# Reshaping a nanobody against a LytTR family protein

The target is a LytTR family DNA-binding domain-containing protein from Caulobacteraceae.

Target sequence: MTRAAARPNCLTVASARGVERVPLCDILAVVGADDYVELRLRKGRRLLHAARLDRLEAELPSVFLRVHRSVIANLAHARGFEREDGRNRLLMDEGLPLPISRSRVSAVRDALDDRAVVEPAST

Starting nanobody, numbered sequentially along the chain: QVQLQESGGGLVQAGGSLRLSCAASGTIYRIIAMGWYRQAPGKERELVASIFRSGYTIYADSVKGRFTISRDNAKNTVYLQMNSLKPEDTAVYYCAVNGIGDPDSGEYNFYWGQGTQVTVSS

Here is the predicted structure of the unmutated complex.
């Protein structure tokens, strides 16, 4: 019989100032280009990380869901889903909007449990 | 504090089946996802399957069609039915729970079990 031990998960980020261990719960989103990503953290912090988005997608827990070709969202921080001007957006904590690719809308909606679709603002 | 009780591992012949289970208890404010990861000797831990509170499921490509994840919300228990097992499935399987508290609290929200060995012989 095994018993769980609580184990905090961090992402190790190398920067110009050295190495920082970033708690996963502090990451709202990962926004990327080919060789670098920008971590969007709680309290408006942003960090650059020398990593590829597809590798981070494979390594991060499943609640970090690829929502757009250039965006991974931490669904623990998702508030809801909105449609505005023909575009689909994921609404995150702290007012951070993230784009959702059309091909990923169903997966994102299915992963959001009772965090319901947010009514879009008027045009 | 969170406790995870894993069971169902063991030794099985190729082509056989096993069913893993994991029950979560303790002070978890809200479970968003539960699932399994596995780690073979000398390799990195990888996702096997996860199920969200909503019922949405994610599977690694290597197990699709052979493994099925399911959940009993009343018991905070997740199950992994593993069919058509292959020697490549040999690994320690870890139950994982992503629980979340208040979105602004910064509380730790990802928990691992201690692992159960699955060995698939040729």
């Amino acid at each position: 019989m095994t018993r769980a031990a609580a184990r905090p998960n961090c992402l190790t980020v190398a920067s110009a100032r050295g190495v920082e261990r970033v708690p996963l719960c502090d990451i709202l989103a990962v926004v990327g280009a080919d060789d670098y990503v920008e971590l969007r953290l709680r309290k408006g912090r942003r960090l650059l990380h020398a990593a590829r988005l597809d590798r981070l997608e494979a390594e991060l827990p499943s609640v970090f869901l690829r929502v757009h070709r250039s965006v991974i969202a931490n669904l623990a921080h998702a508030r809801g889903f909105e449609r505005e001007d023909g575009r689909n957006r994921l609404l995150m904590d702290e007012g951070l909007p993230l784009p959702i690719s059309r091909s990923r809308v169903s997966a994102v909606r299915d992963a959001l449990d009772d965090r319901a679709v947010v009514e879009p603002a008027s045009t | 504090q969170v406790q995870l009780q894993e069971s169902g591992g063991g030794l099985v012949q190729a082509g056989g089946s096993l069913r893993l289970s994991c029950a979560a208890s303790g002070t978890i404010y809200r479970i968003i996802a539960m699932g399994w990861y596995r780690q073979a000797p000398g390799k990195e831990r990888e996702l096997v399957a996860s199920i969200f509170r909503s019922g949405y499921t994610i599977y690694a490509d290597s197990v699709k069609g052979r493994f099925t994840i399911s959940r009993d919300n009343a018991k905070n228990t997740v199950y992994l039915q593993m069919n058509s097992l292959k020697p490549e499935d040999t690994a320690v399987y870890y139950c994982a729970v992503n629980g979340i508290g208040d979105p602004d609290s910064g509380e730790y929200n990802f928990y691992w079990g201690q692992g159960t060995q699955v060995t698939v012989s040729s």

All structures and binding effects here are computed predictions, and measurements might tell a different story.

## Step 1

Binder F52 rests against target V63 and A111, and binder Y111 against target A6. Binder S54 hydrogen-bonds to the target's D110 backbone and contacts its D113. What does F52->M/S54->I/Y111->T do?

Prediction: It is expected to reduce affinity sharply. No reliable pose emerges, perhaps because two aromatic rings and a hydrogen bond disappear together.

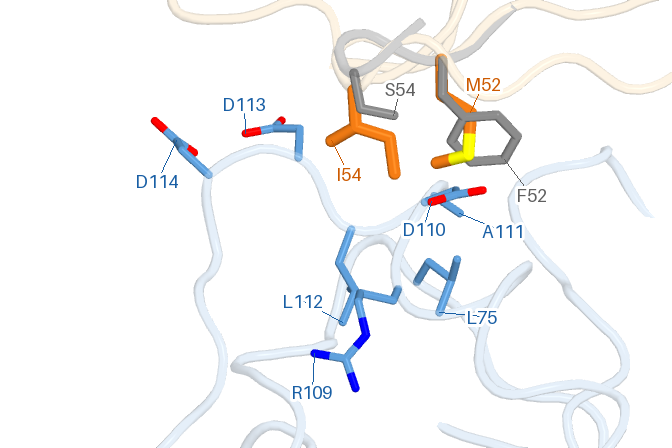
F52->M/S54->I overlaid on the template's pose, with old side chains gray, new ones orange and target residues, including D110, A111 and D113, blue. Each close-up shows one of several predicted models, with close polar atoms joined by dashes; a bond that most other predictions lack is treated as absent in the text.

## Step 2

Binder E107 and Y108 have no stable partners. Can they change along with the hydrogen-bonding serine, in S54->N/E107->R/Y108->M?

Prediction: The set is expected to reduce affinity greatly, leaving the pose uncertain. Asparagine is polar but may be too long to reproduce serine's bond.

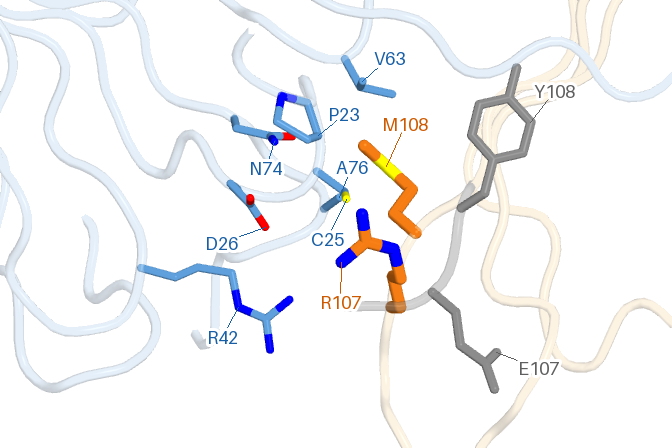
E107->R/Y108->M overlaid on the template's pose near target C25, D26 and R42.

## Step 3

In the binder's CDR3 loop, N109 makes no lasting contact and F110 leans on target P61. What follows from N109->W/F110->L?

Prediction: The pair is expected to enhance affinity, and this design becomes the template, the basis for further substitutions. L110 keeps target P61 and adds packing and a backbone hydrogen bond with target N9, while binder I32 reaches target V63. W109 finds no steady partner, so leucine's fit is the likelier explanation, though it is not isolated.

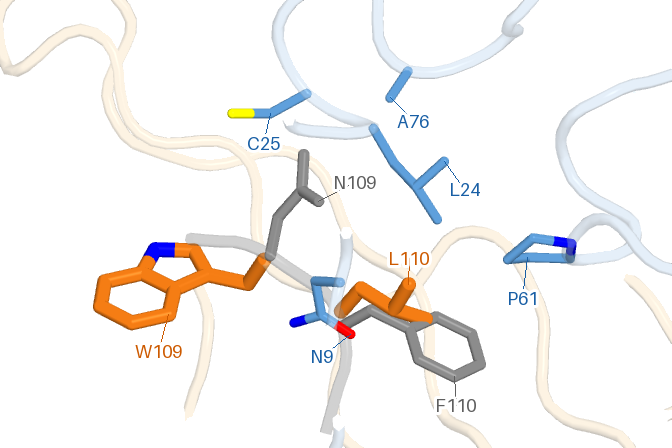
N109->W/F110->L with target N9, L24 and P61.

## Step 4

In CDR1, R30 forms a salt bridge with target D114, I32 contacts target V63 and A76, and A33 grazes target S62 and V63. How does R30->Y/I32->E/A33->L fare?

Prediction: It is expected to reduce affinity severely, with no trustworthy pose. Removing a salt bridge and placing a charge against nonpolar residues could both contribute.

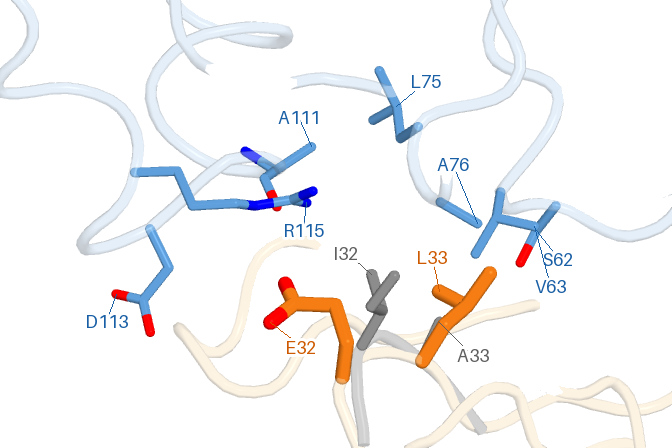
I32->E/A33->L overlaid on the template's pose near target S62, V63 and A76.

## Step 5

Binder Y56 lies on target A107 and D110, binder N98 on target V63, and binder L110 on target N9 and P61. What about Y56->R/N98->D/L110->I?

Prediction: These substitutions are expected to reduce affinity strongly. The pose is unresolved, but the new charges may suit these packing sites poorly.

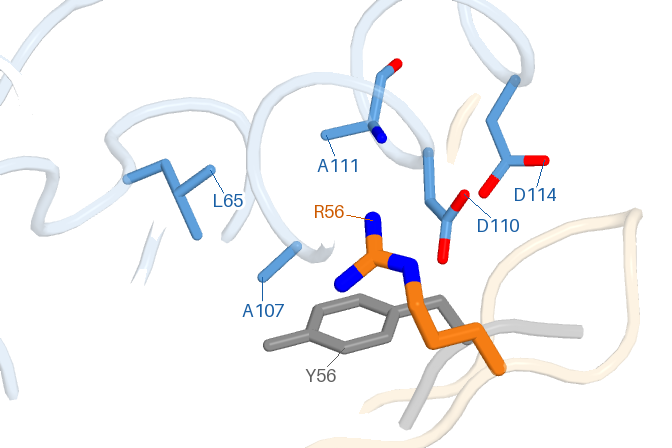
Y56->R with target A107, D110 and A111.

## Step 6

Binder A33 only brushes target S62 and V63, while binder S54 bonds to the target's D110 backbone. What if both grow, through A33->M/S54->N?

Prediction: Enlarging them is expected to reduce affinity steeply. No dependable arrangement appears, possibly because space is limited at one or both sites.

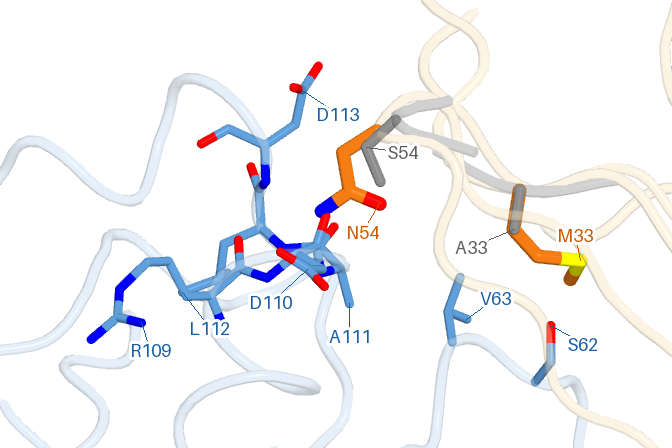
A33->M/S54->N overlaid on the template's pose near target S62, V63 and D110.

## Step 7

Binder Y108 now contacts target A76, and binder N98 touches target V63. With the same serine included, what comes of S54->N/N98->F/Y108->M?

Prediction: The combination is expected to reduce affinity greatly and gives no convincing pose. S54->N recurs in these losses, which casts suspicion on it without clearing its companions.

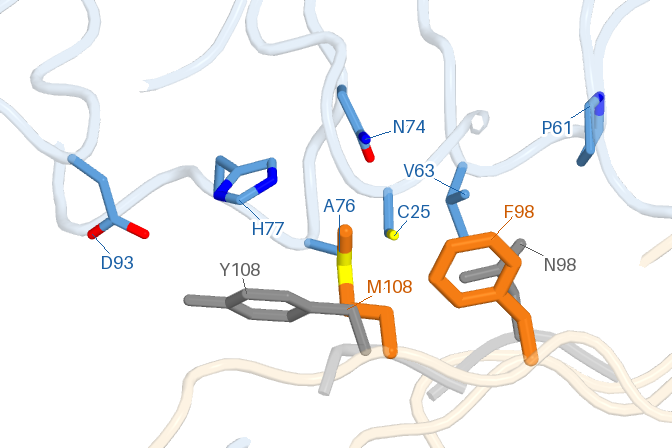
N98->F/Y108->M with target V63, N74 and A76.

## Step 8

Binder G106 skims target R42, and binder L110 sits against target N9 and P61. What does positive charge do here, in G106->K/L110->R?

Prediction: It is expected to reduce affinity drastically. The placement is uncertain, but lysine might repel target R42, and arginine may fit leucine's site badly.

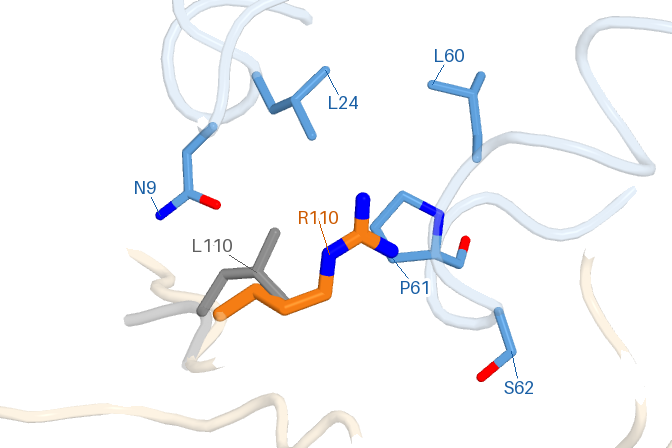
L110->R overlaid on the template's pose near target N9, L24 and P61.

## Step 9

Binder L110 engages target N9 and P61, while its neighbour Y111 now just reaches target A4. Where does L110->A/Y111->F lead?

Prediction: This is expected to reduce affinity. A110 only grazes target R7 and N9. F111 settles on target A6, binder Y37 bonds to the target's L60 backbone, and binder Q114 meets target T2, but these gains apparently cannot replace leucine's contacts.

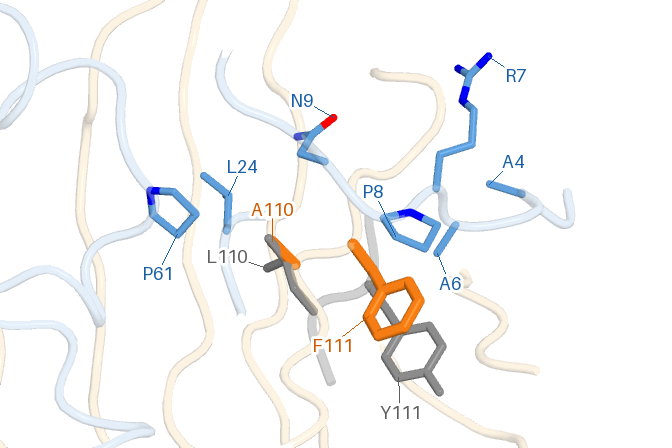
L110->A/Y111->F with target A6, N9 and P61.

## Step 10

Binder F52 and N98 share target V63, the former also touching target A111, and binder G99 brushes target A76. How does F52->Y/N98->S/G99->F compare?

Prediction: It is expected to reduce affinity heavily, with no credible pose. A buried hydroxyl or a ring replacing a flexible glycine could be responsible.

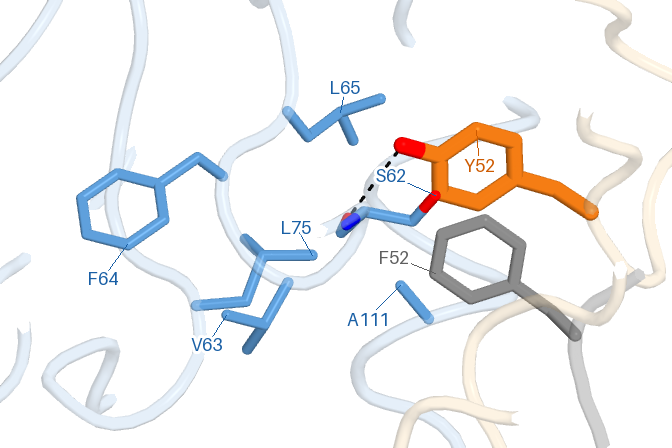
F52->Y with target V63, L75 and A111.

## Step 11

Binder A33 lies lightly against target S62 and V63, binder N98 contacts that same valine, and binder Y108 meets target A76. What happens with A33->N/N98->Y/Y108->S?

Prediction: Together they are expected to enhance affinity, giving a new template. In a shifted pose, N33 hydrogen-bonds to target S62 and contacts target V63, Y98 spans target V63 and A76, and S108 skims target C25. Binder S54 gains a bond to the target's A111 backbone, binder W109 meets target P8, and binder E44 no longer sits near the like-charged target E59. The ring at binder position 98 may take over the packing given up at 108.

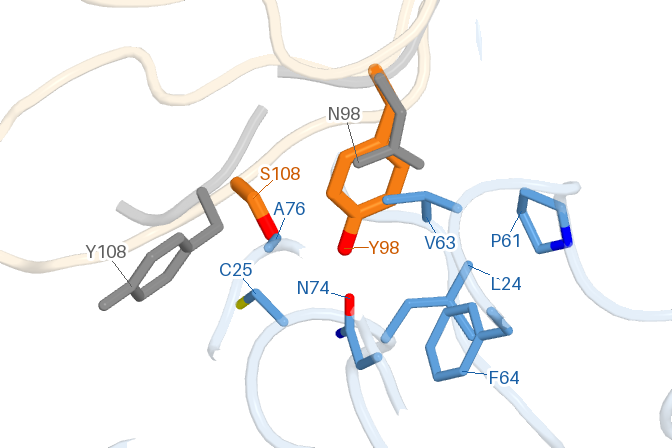
N98->Y/Y108->S with target C25, V63 and A76.

## Step 12

Binder N33 now engages target S62 and V63, and binder S108 is at the edge of target C25. What does N33->L/S108->T bring?

Prediction: The pair is expected to reduce affinity sharply, and the pose becomes unreliable. As in steps 4 and 6, a large nonpolar residue at binder position 33 may crowd the site.

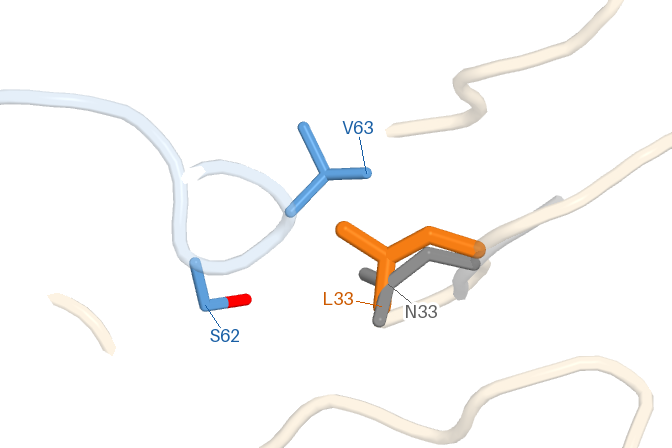
N33->L with target S62 and V63.

## Step 13

Binder Y56 covers A107, D110 and A111 on a target helix, and binder L110 holds target N9 and P61. What is the effect of Y56->V/L110->Q?

Prediction: This step is expected to reduce affinity greatly. No clear pose results; valine probably covers less of the helix, and glutamine lacks leucine's nonpolar tip.

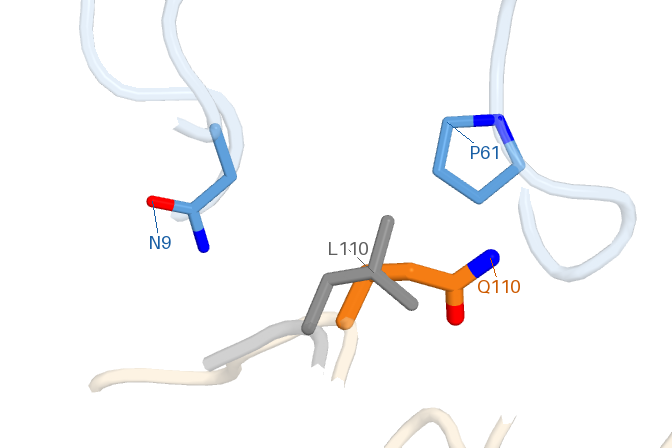
L110->Q with target N9 and P61.

## Step 14

Binder S105 and S108 make glancing contact with target R42 and C25, respectively. What if S105->A/S108->G removes their hydroxyls?

Prediction: Affinity is expected to stay about the same, so the template is kept. The pose shifts, A105 has no steady partner, and G108 still brushes target C25. Binder Y98 gains a hydrogen bond to target N74 while binder W109 leaves target P8, changes that may offset each other.

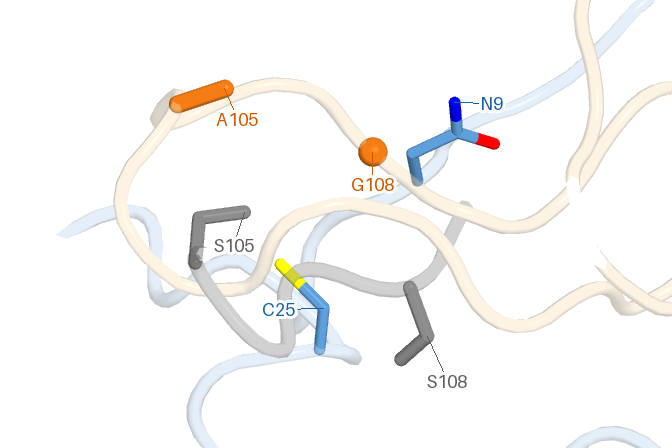
S105->A/S108->G near target N9 and C25, with the old binder overlaid on the new pose.

## Step 15

Binder N33 bonds to target S62 and touches target V63, binder G101 has no stable contact, and binder W109 lies along target R7 and P8. How does N33->T/G101->T/W109->N turn out?

Prediction: It is expected to enhance affinity, and all three substitutions enter the template. The pose shifts again: T33 keeps only target V63, T101 has no steady partner, N109 skims target A6, R7 and P8, and binder I32 leaves target A76. These contacts do not explain the gain.

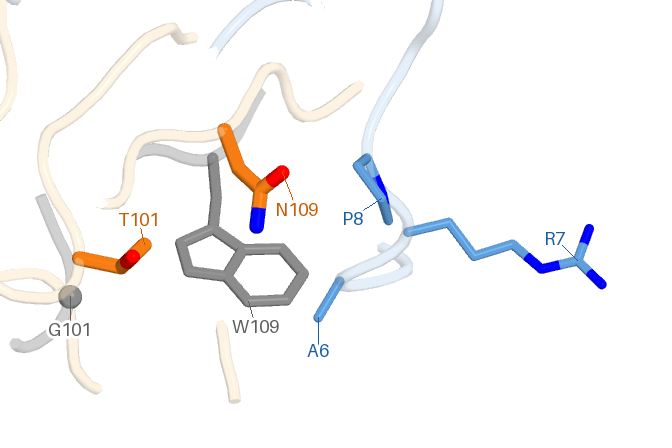
G101->T/W109->N with target A6, R7 and P8.

## Step 16

Binder T33 rests on target V63, binder S108 grazes target C25 and A76, and binder N109 brushes target A6 through P8. What if earlier residues return, in T33->N/S108->Y/N109->W?

Prediction: Their return is expected to reduce affinity strongly. N33 bonds to target S62, Y108 contacts target A76 and H77 and bonds to the former's backbone, and W109 regains target R7 and P8. Binder E44 also forms a salt bridge with target R55. However, binder I32 leaves target V63, and binder S105 and L110 lose backbone hydrogen bonds to target R42 and N9. Those losses may outweigh everything gained.

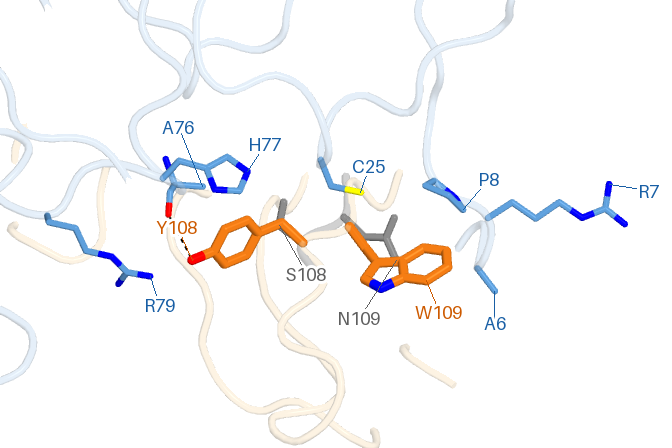
S108->Y/N109->W with target R7, P8, A76 and H77.

## Step 17

Binder F52 nestles among target V63, L75 and A111, while the backbones of binder S105 and L110 bond to target R42 and N9. What does F52->W/S105->Y/L110->S do?

Prediction: It is expected to reduce affinity severely, with no dependable pose. Tryptophan may overfill its site, and serine offers little of leucine's packing surface.

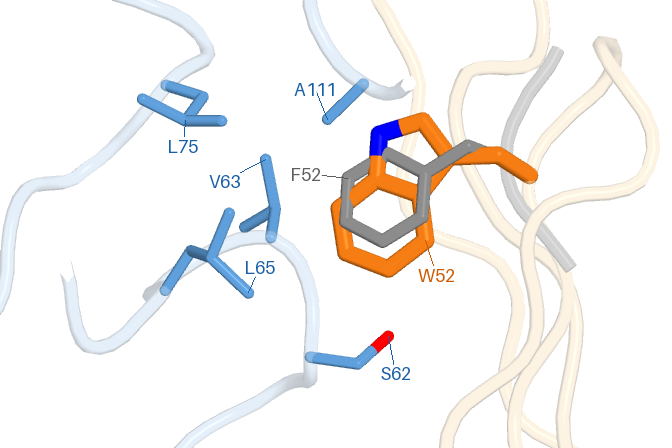
F52->W with target V63, L75 and A111.

## Step 18

Binder S50 hydrogen-bonds to target S62, and binder S54 to the target's D110 and A111 backbone. Binder S108 skims target C25 and A76. What follows from S50->F/S54->G/S108->N?

Prediction: Replacing these serines is expected to reduce affinity greatly. F50 presses on target S62 and N108 on target C25 and A76, but G54 only grazes target D110 and D113, and binder Y37 loses its bond to the target's S62 backbone. Added packing seems a poor exchange for these hydrogen bonds.

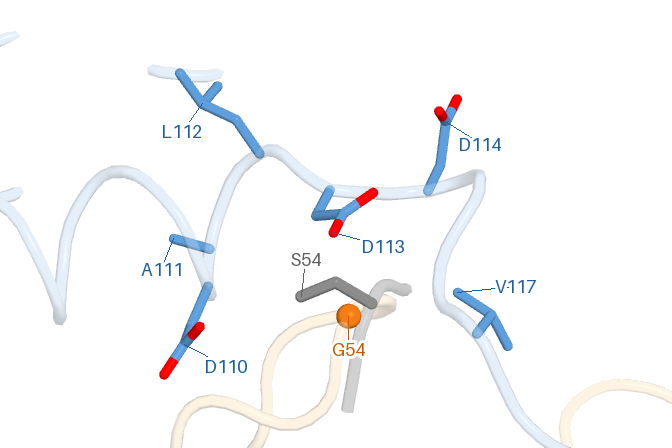
S54->G with target D110, A111 and D113.

## What this target wants

The best design comes from step 15. It carries A33->T/N98->Y/G101->T/Y108->S/F110->L, which together are expected to enhance affinity greatly over the start.

Final sequence: QVQLQESGGGLVQAGGSLRLSCAASGTIYRIITMGWYRQAPGKERELVASIFRSGYTIYADSVKGRFTISRDNAKNTVYLQMNSLKPEDTAVYYCAVYGITDPDSGESNLYWGQGTQVTVSS

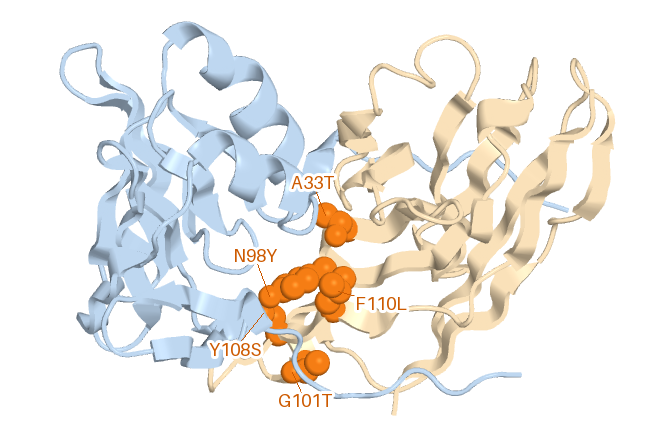
The final complex, with the target pale blue, the binder pale orange and side chains differing from the start as orange spheres.

Because substitutions always come in groups here, preferences at single positions are inferences. The predictions favor covering target V63 with binder I32, a compact T33 and the rings of F52 and Y98. They favor binder Y56 along the helix bearing target A107 and A111, and leucine at binder position 110 against target N9 and P61.

They also favor keeping specific hydrogen bonds: binder S54 to the target's D110 and A111 backbone, binder Y37 and S50 to target S62, and the CDR3 backbone to target N9 and R42. They argue against large nonpolar residues at binder position 33, new charges at packing sites, and replacing binder F52, S54 or L110, even in return for contacts elsewhere.